The binder covers a greasy strand near the end of the target chain, the loop that follows it, and neighbouring helices that carry several arginines. The target is adenylyl-sulfate kinase from Malvoideae, perhaps only one domain of it, and the binder is a 72-residue minibinder. All structures and outcomes here are computed, with each predicted complex judged at its interface; nothing is measured.

Target sequence: MIVLLFFLIATNGKATNIVWHKSSVGKVHRQEVLQQKGCVIWITGLSGSGKSTLACALCQALYSRGKLAYILDGDNVRHGLNRDLSFKAEDRAENIRRIGEVAKLFADAGIICIASVLSPYRKDRDACRSLLPEGDFIEVLLVLMIRMNHP
Starting binder sequence: MSNYKLYELQIGNMRLLEIVRVDENGKPKNNRIVIIPIGRIEEDPSGKLTAKELDKSVISKEEVDRLLKELD

Backbone model:
Amino acid sequence: MIVLLFFLIATNGKATNIVWHKSSVGKVHRQEVLQQKGCVIWITGLSGSGKSTLACALCQALYSRGKLAYILDGDNVRHGLNRDLSFKAEDRAENIRRIGEVAKLFADAGIICIASVLSPYRKDRDACRSLLPEGDFIEVLLVLMIRMNHP
Amino acid sequence: MSNYKLYELQIGNMRLLEIVRVDENGKPKNNRIVIIPIGRIEEDPSGKLTAKELDKSVISKEEVDRLLKELD
């Protein structure tokens, strides 16, 4: 019994088939190099709401201000990283999950990642939000211009 | 119930209305915002810049509350 307990404590092996590797150069250092803060701007909205148009306009405005930004398009990734995914419900959710993980990596690199993706379910967006520190995930609901009636 | 502010901003030639929740001190609680395109900056043949904008008075408090609820 004591030997088994010692083995569990000493190896810590149950926790780690995969070990988290760390570097002395972290996000703060990369942001110092880039002279900007990395974050995710997650644009959601109905199909045809203009998400890609807003993403492109935002990216251009950031570039004009000397900021490094990258657009992560939910359809474009299906030509490469996500080429294995269908349009079934579970694969659409997996597409969003993978885009969230990539966006996290860009933000950790100090880059402003603009995610333009159809993501109608709050649970999927909240899962992506939870990958980043508080304040580093900016969720944007894009609403088409409509004429609103007075009540 | 909901405290919010409206900000006008421009990205490229797009005029946008930004709706954001605010805390009890009136400071923006960001991380979740609503963007409504309200117009464009246009350059006429003479090079003069003009703007076409939606009348913001048509955006009712009830519609704002509904949009913010969709973010919650």

The target's strand runs from Phe137 to Val143 and leads into a loop reaching Asn149. Beside it lie target helix residues: Leu54, Ala57 and Leu58 on one side, Arg122, Asp126 and Arg129 on another. The binder's third strand pairs with the target's strand through the backbones of Asn31, Ile33 and Ile35. Binder Ile11 and Met14 cover the greasy helix, while Leu67 and Leu71 reach over from the binder's own helix.

Each variant is built on the parent, the best design so far. A variant that ranks higher becomes the next parent; otherwise its swaps are dropped.

## Variant 1: position 38

The swap is Ile38 to Val, near the end of the binder's third strand. In the parent, Ile38 has no lasting contact with the target. The variant ranks level with the parent, which stays in place. Val38 finds no lasting contact either, so exchanging one greasy side chain for a slightly smaller one probably matters little here.

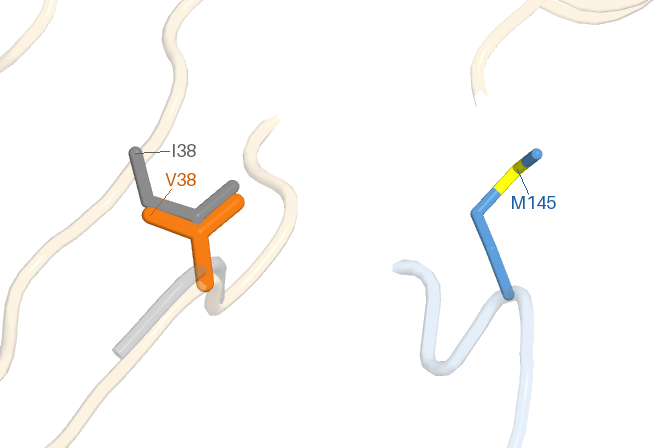
Ile38 to Val in close-up, with the old side chain gray, the new one orange and the target's Met145 blue. The close-ups each come from a single predicted structure, whose polar contacts are dashed; the text goes by what most predictions agree on, which may be fewer bonds.

## Variant 2: position 14

The swap is Met14 to Val, on the binder's second strand. Met14 lies against the target's Leu54. With valine there, the variant ranks lower, and the parent is kept. Val14 no longer meets Leu54, and binder Ile33 loses its contact with the target's Val140. The likely reason is size: valine is shorter and leaves the greasy helix less covered.

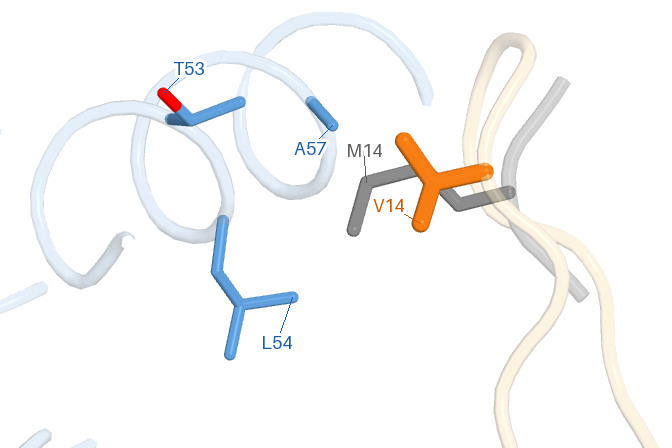
Met14 to Val, shown with target residues Thr53, Leu54 and Ala57.

## Variant 3: positions 11, 35, 62 and 67

Four swaps arrive together: Ile11 to Phe, Ile35 to Val, Glu62 to Lys and Leu67 to Ile. Ile11 covers the target's Ala57 and Leu58. Ile35 touches the target's Val140 and Leu142 while its backbone pairs with Leu141 and Val143. Leu67 meets the target's Val143, and Glu62 touches nothing lasting.

The modelled interface deteriorates, so the parent stands. Yet contacts are gained: Phe11 adds the target's Ala61, Val35 adds Leu54, Ile67 adds Met145, and binder Ile33 adds Ile138. Lys62 remains without a partner. The contacts do not explain the drop, and no single swap can be blamed.

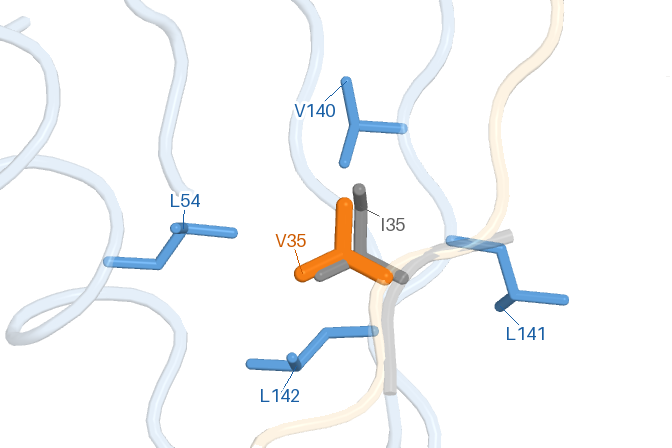
Ile35 to Val, shown with target residues Leu54, Val140, Leu141 and Leu142.

## Variant 4: position 59

The swap is Ile59 to Leu, in a binder loop where the parent's isoleucine has no lasting contact. The result is a tie, and the parent remains. Leu59 does settle against the target's Met145, but one extra greasy contact at this spot seems to add little.

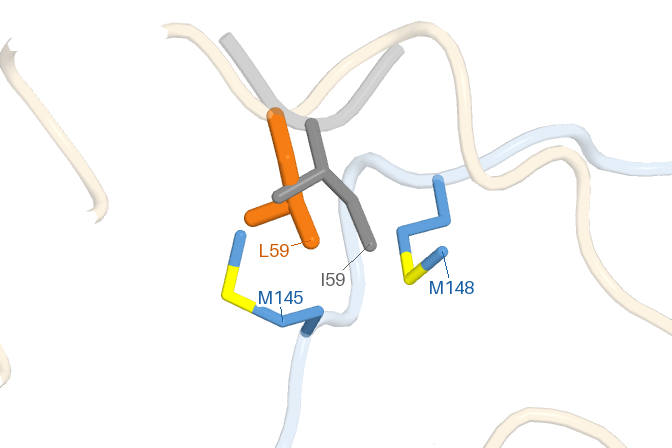
Ile59 to Leu, shown with target residues Met145 and Met148.

## Variant 5: positions 32, 33, 35 and 60

The swaps are Arg32 to Trp, Ile33 to Asn, Ile35 to Tyr and Ser60 to Leu. Arg32 forms salt bridges with the target's Asp126 and Glu139 and lies along Arg129, despite the like charges of Arg122 and Arg129 nearby. Ile33 and Ile35 pair with the target's strand and cover its greasy side chains. Ser60 touches nothing lasting.

This variant is predicted to bind far worse, and the parent is kept. The complex cannot be placed with confidence, so there are no new contacts to read. Losing a positive charge and putting polar asparagine on a greasy strand may both hurt, but the four swaps cannot be separated.

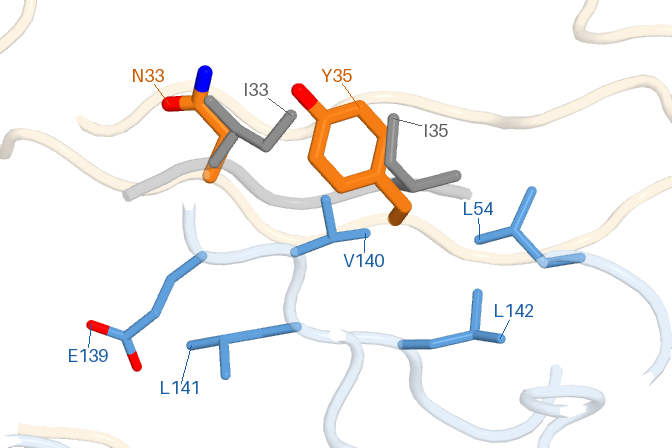
Ile35 to Tyr and Ile33 to Asn, shown with target residues Leu54, Glu139, Val140, Leu141 and Leu142.

## Variant 6: positions 32 and 59

Here Arg32 becomes Lys and Ile59 becomes Val. Arg32 has the salt bridges just described; Ile59 has no lasting contact. The pair ranks about equal to the parent, which carries on unchanged. Lys32 still lies along the target's Arg129, but its salt bridges are gone, and binder Ile33 loses Val140. Val59 touches nothing lasting. Keeping a positive charge at 32 may soften the loss, though the contacts alone do not account for the tie.

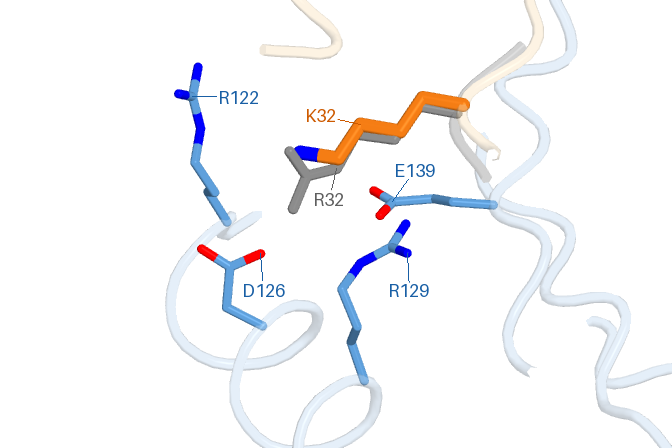
Arg32 to Lys, shown with target residues Arg122, Asp126, Arg129 and Glu139.

## Variant 7: position 37

The swap is Pro37 to Val, on the binder's third strand. Pro37 rests against the target's Leu142. The modelled interface improves, and this variant becomes the parent.

Val37 touches the target's Leu142 and Leu144, and its backbone now pairs with Val143 and Met145. The pose shifts too: binder Ile36 meets the target's Ile146, Leu49 lies against Arg65, and the backbone of Gly47 hydrogen-bonds to Arg65. Proline lacks the backbone N–H that other residues have, so replacing it probably lets the strand pairing extend.

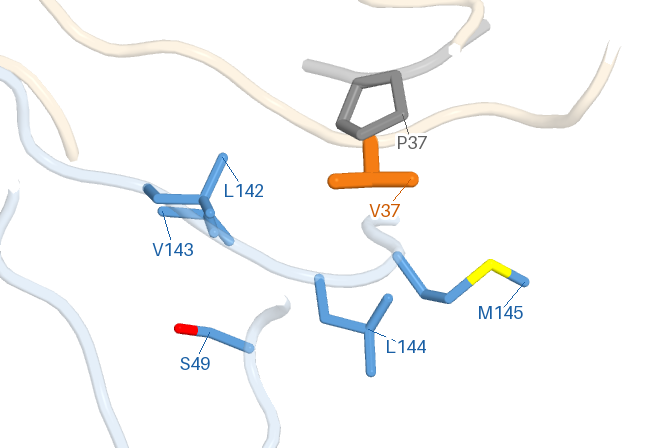
Pro37 to Val, shown with target residues Ser49, Leu142, Val143, Leu144 and Met145.

## Variant 8: position 34

The swap is Val34 to Phe, on the same strand, where valine meets the target's Leu141. The variant ranks lower than the new parent and is set aside. Phe34 keeps Leu141, binder Ile11 gains Leu54, and the backbone of Asn30 hydrogen-bonds to Arg129. Against that, binder Ile33 loses the target's Val140 and Ile59 loses Ile146. The larger aromatic ring may crowd its neighbours.

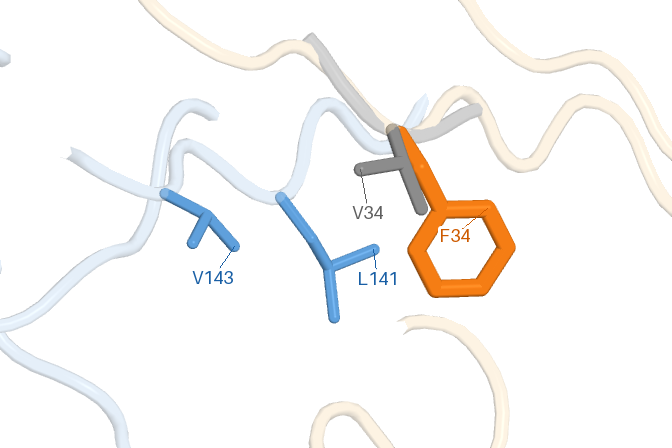
Val34 to Phe, shown with target residues Leu141 and Val143.

## Variant 9: positions 9, 18, 38 and 51

The swaps are Leu9 to Thr, Glu18 to Asp, Ile38 to Val and Ala51 to Lys. Only Ile38 comes near the target, grazing Met148. Together they are predicted to bind worse, and the parent holds. Val38 grazes the target's Met145 instead, and the other three still touch nothing lasting. Binder Ile33 loses Val140 and Ile59 loses Ile146. Which swap is responsible stays open, although Ile38 to Val alone is neutral on the earlier parent.

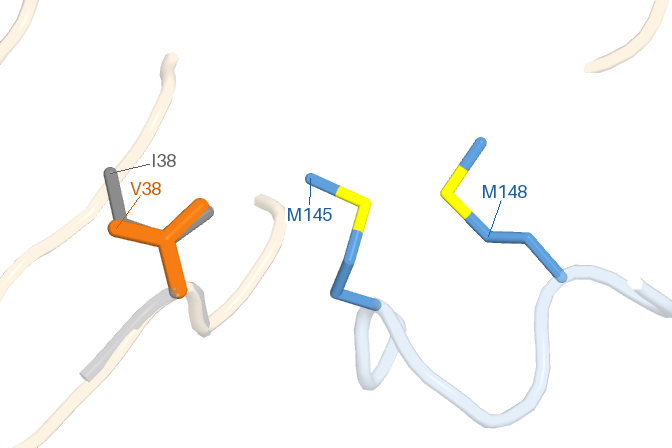
Ile38 to Val, shown with target residues Met145 and Met148.

## Variant 10: positions 46 and 59

The swaps are Ser46 to Asp and Ile59 to Leu, both in loops. Ser46 hydrogen-bonds to the target's Gln60, and Ile59 lies against Ile146. The variant ranks far lower, leaving the parent in place.

Asp46 and Leu59 both lose their partners. Binder Asn31 also loses Ile138, Arg32 loses its packing against Glu139, and Ile36 moves from Ile146 to Met145. Binder Leu54 gains Met145 and Leu71 gains Glu139. Since Ile59 to Leu alone is neutral on the earlier parent, the new charge at 46 is the likelier problem, though this is not isolated.

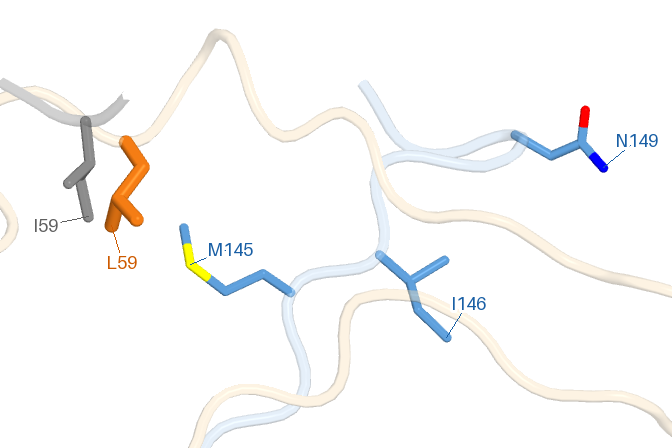
Ile59 to Leu, shown with target residues Met145, Ile146 and Asn149.

## Variant 11: position 18

The swap is Glu18 to Arg, on the binder's second strand, where glutamate has no lasting contact. The variant ranks lower, and the parent is retained. Arg18 finds no lasting partner, yet the pose shifts. Binder Ile36 trades the target's Ile146 for Met145, Ile33 loses Val140, and Gly47 loses its hydrogen bond to Arg65. Binder Leu54 gains Met145, and Leu71 gains Glu139. Reversing the charge may act indirectly; the contacts at 18 do not show how.

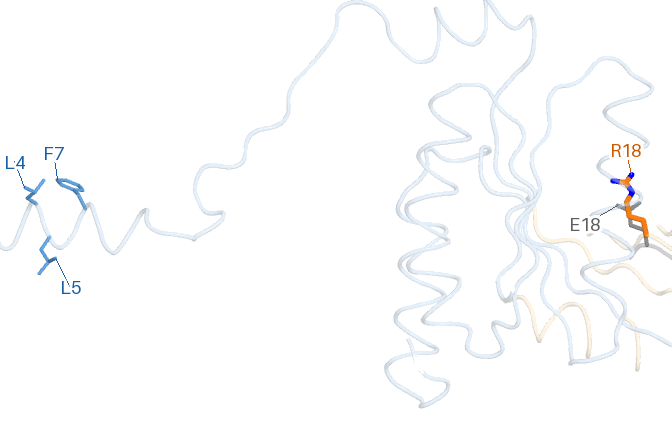
Glu18 to Arg, shown with target residues Leu4, Leu5 and Phe7.

## Variant 12: positions 18 and 36

Now Glu18 becomes Met and Ile36 becomes Val. Glu18 has no lasting contact, while Ile36 covers the target's Ile146. The variant ranks higher and becomes the parent. Met18 still has no lasting contact, and Val36 meets the target's Met145 rather than Ile146. An uncharged, greasy residue at 18 may suit the greasy target surface nearby, but the two swaps share the credit.

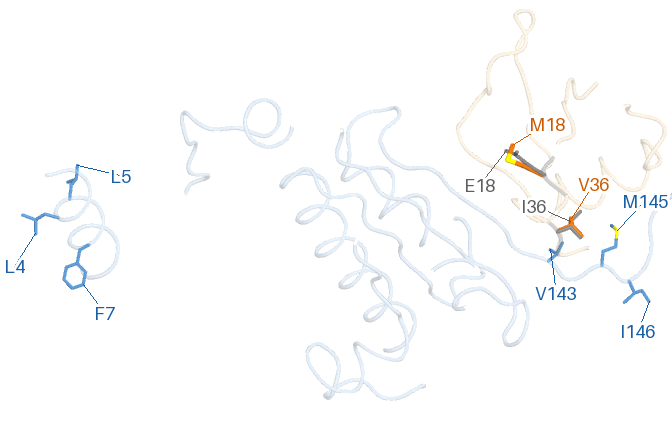
Ile36 to Val and Glu18 to Met, shown with target residues Leu4, Leu5, Phe7, Val143, Met145 and Ile146.

## Variant 13: positions 30, 35, 46 and 70

The swaps are Asn30 to Asp, Ile35 to Leu, Ser46 to Pro and Glu70 to Gln. Asn30 grazes the target's Arg129, and Glu70 grazes Leu141 and Val143. Ile35 covers Val140 and Leu142 and pairs with the strand; Ser46 hydrogen-bonds to Gln60.

The modelled interface improves again, and this variant takes over as parent. Leu35 keeps Val140 and the backbone pairing but exchanges Leu142 for Leu54. Pro46 rests against Gln60 in place of the hydrogen bond. Gln70 also grazes Arg125, while Asp30 has no lasting contact. Losing a negative charge at 70 may suit the greasy strand, but the gain belongs to the group.

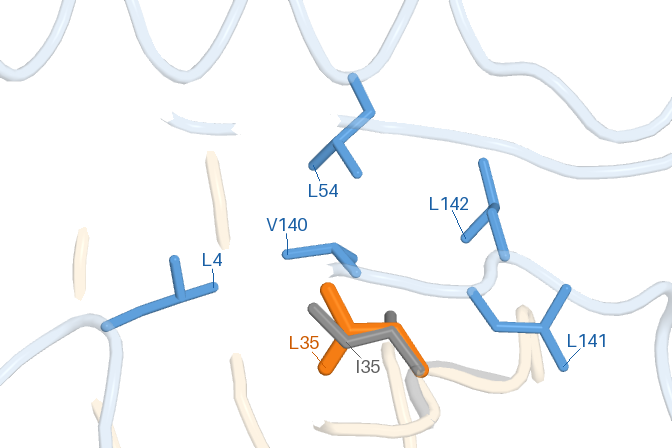
Ile35 to Leu, shown with target residues Leu4, Leu54, Val140, Leu141 and Leu142.

## Variant 14: positions 46, 49, 59 and 71

The swaps are Pro46 to Leu, Leu49 to Trp, Ile59 to Lys and Leu71 to Val. Pro46 rests against the target's Gln60, Leu49 against Ala61 and Arg65, and Ile59 against Ile146. Leu71 covers Leu141, and its backbone hydrogen-bonds to Arg125.

The variant ranks lower, so the parent stays. Leu46 keeps Gln60, and Trp49 reaches Leu58, Ala61 and Leu62, with a backbone hydrogen bond to Arg65. But Lys59 only grazes Met148, and Val71 keeps Leu141 without the hydrogen bond. Binder Val34, Val36 and Leu67 lose Leu141, Ile146 and Val143 in turn. A charged lysine probably fits poorly beside the greasy loop, though the swaps are not separated.

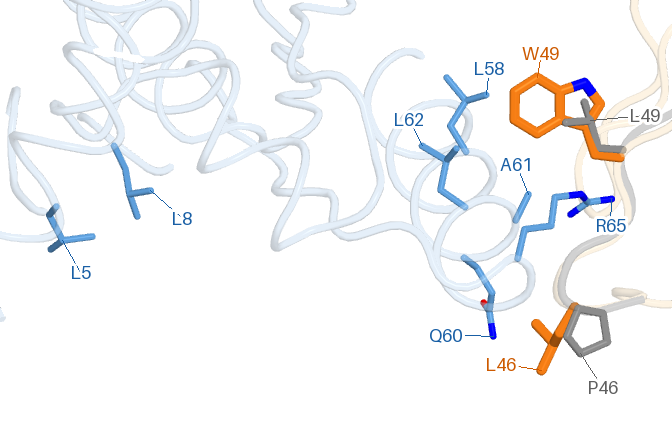
Leu49 to Trp and Pro46 to Leu, shown with target residues Leu5, Leu8, Leu58, Gln60, Ala61, Leu62 and Arg65.

## Variant 15: positions 34 and 59

Val34 becomes Phe and Ile59 becomes Glu. Val34 covers the target's Leu141, and Ile59 covers Ile146. The pair is predicted to bind far worse, and the parent is unchanged. Phe34 touches Leu141 and Val143, and Glu59 lies against Met148. The pose shifts, binder Val37 loses its pairing with Met145, and the backbone hydrogen bond of Leu71 moves from Arg125 to Arg122. Phe34 also ranks lower by itself on an earlier parent; a charge at 59 may add to the damage.

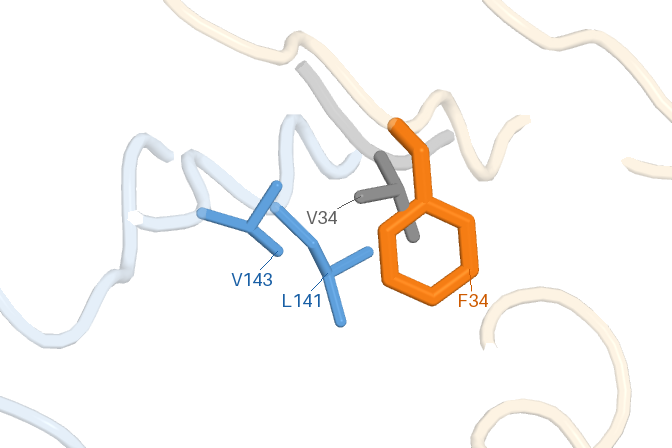
Val34 to Phe, shown with target residues Leu141 and Val143.

## Variant 16: positions 11 and 33

The swaps are Ile11 to Met and Ile33 to His. Ile11 covers the target's Leu54, Ala57 and Leu58; Ile33 touches Val140 and pairs with Glu139 and Leu141. The variant ranks level, and the parent is kept. Met11 holds all three contacts. His33 keeps the pairing but loses Val140. Binder Val34 and Ile59 lose Leu141 and Ile146, and Leu49 trades its packing against Arg65 for a backbone hydrogen bond. The surviving strand pairing may explain why the cost is small.

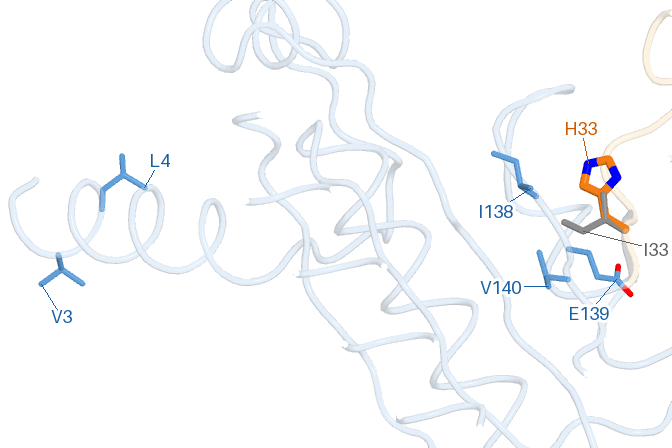
Ile33 to His, shown with target residues Val3, Leu4, Ile138, Glu139 and Val140.

## The best design

The overall best is the design from variant 13, and it ranks far higher than the start. It carries Pro37 to Val, then Glu18 to Met and Ile36 to Val, then Asn30 to Asp, Ile35 to Leu, Ser46 to Pro and Glu70 to Gln. In its confidently predicted interface, Met18 now rests against the target's Val3.

Final binder sequence: MSNYKLYELQIGNMRLLMIVRVDENGKPKDNRIVLVVIGRIEEDPPGKLTAKELDKSVISKEEVDRLLKQLD

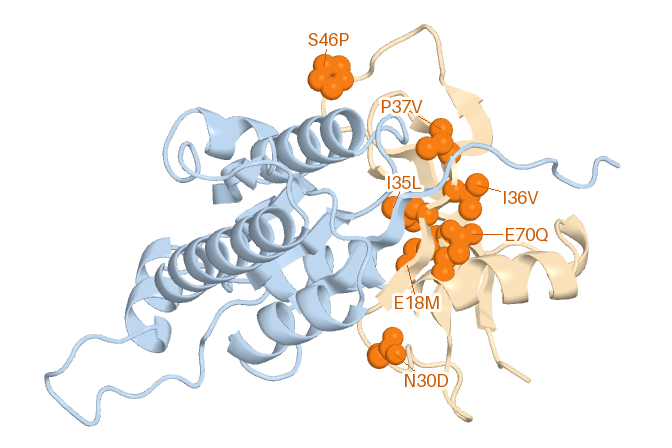
The whole final complex, with the target pale blue, the binder pale orange and the side chains that differ from the start as orange spheres.

## What this target wants from a binder

The predictions favor a binder strand, residues 31 to 37, that pairs with the target's strand and continues toward Met145. Position 37 should not be proline; valine there is the clearest single gain. Position 34 favors valine over phenylalanine. At 35, leucine belongs to a successful group, while valine and tyrosine appear only in groups that rank lower. Isoleucine suits 33, where histidine is tolerated alongside another swap.

Arginine at 32 answers the target's Asp126 and Glu139. Lysine appears in a tie, tryptophan only in a group that fails badly. Against the greasy helix, methionine at 14 is favored over valine, and isoleucine or methionine serves at 11.

At 18, arginine is unfavorable, and methionine comes with an improvement shared with valine at 36. Greasy residues look safest at 59, since lysine and glutamate occur only in losing combinations. Aspartate at 46 is suspect for the same reason, while proline there is part of a gain. What to avoid, then, is proline within the pairing strand, an oversized ring at 34, and charge beside the target's greasy loop.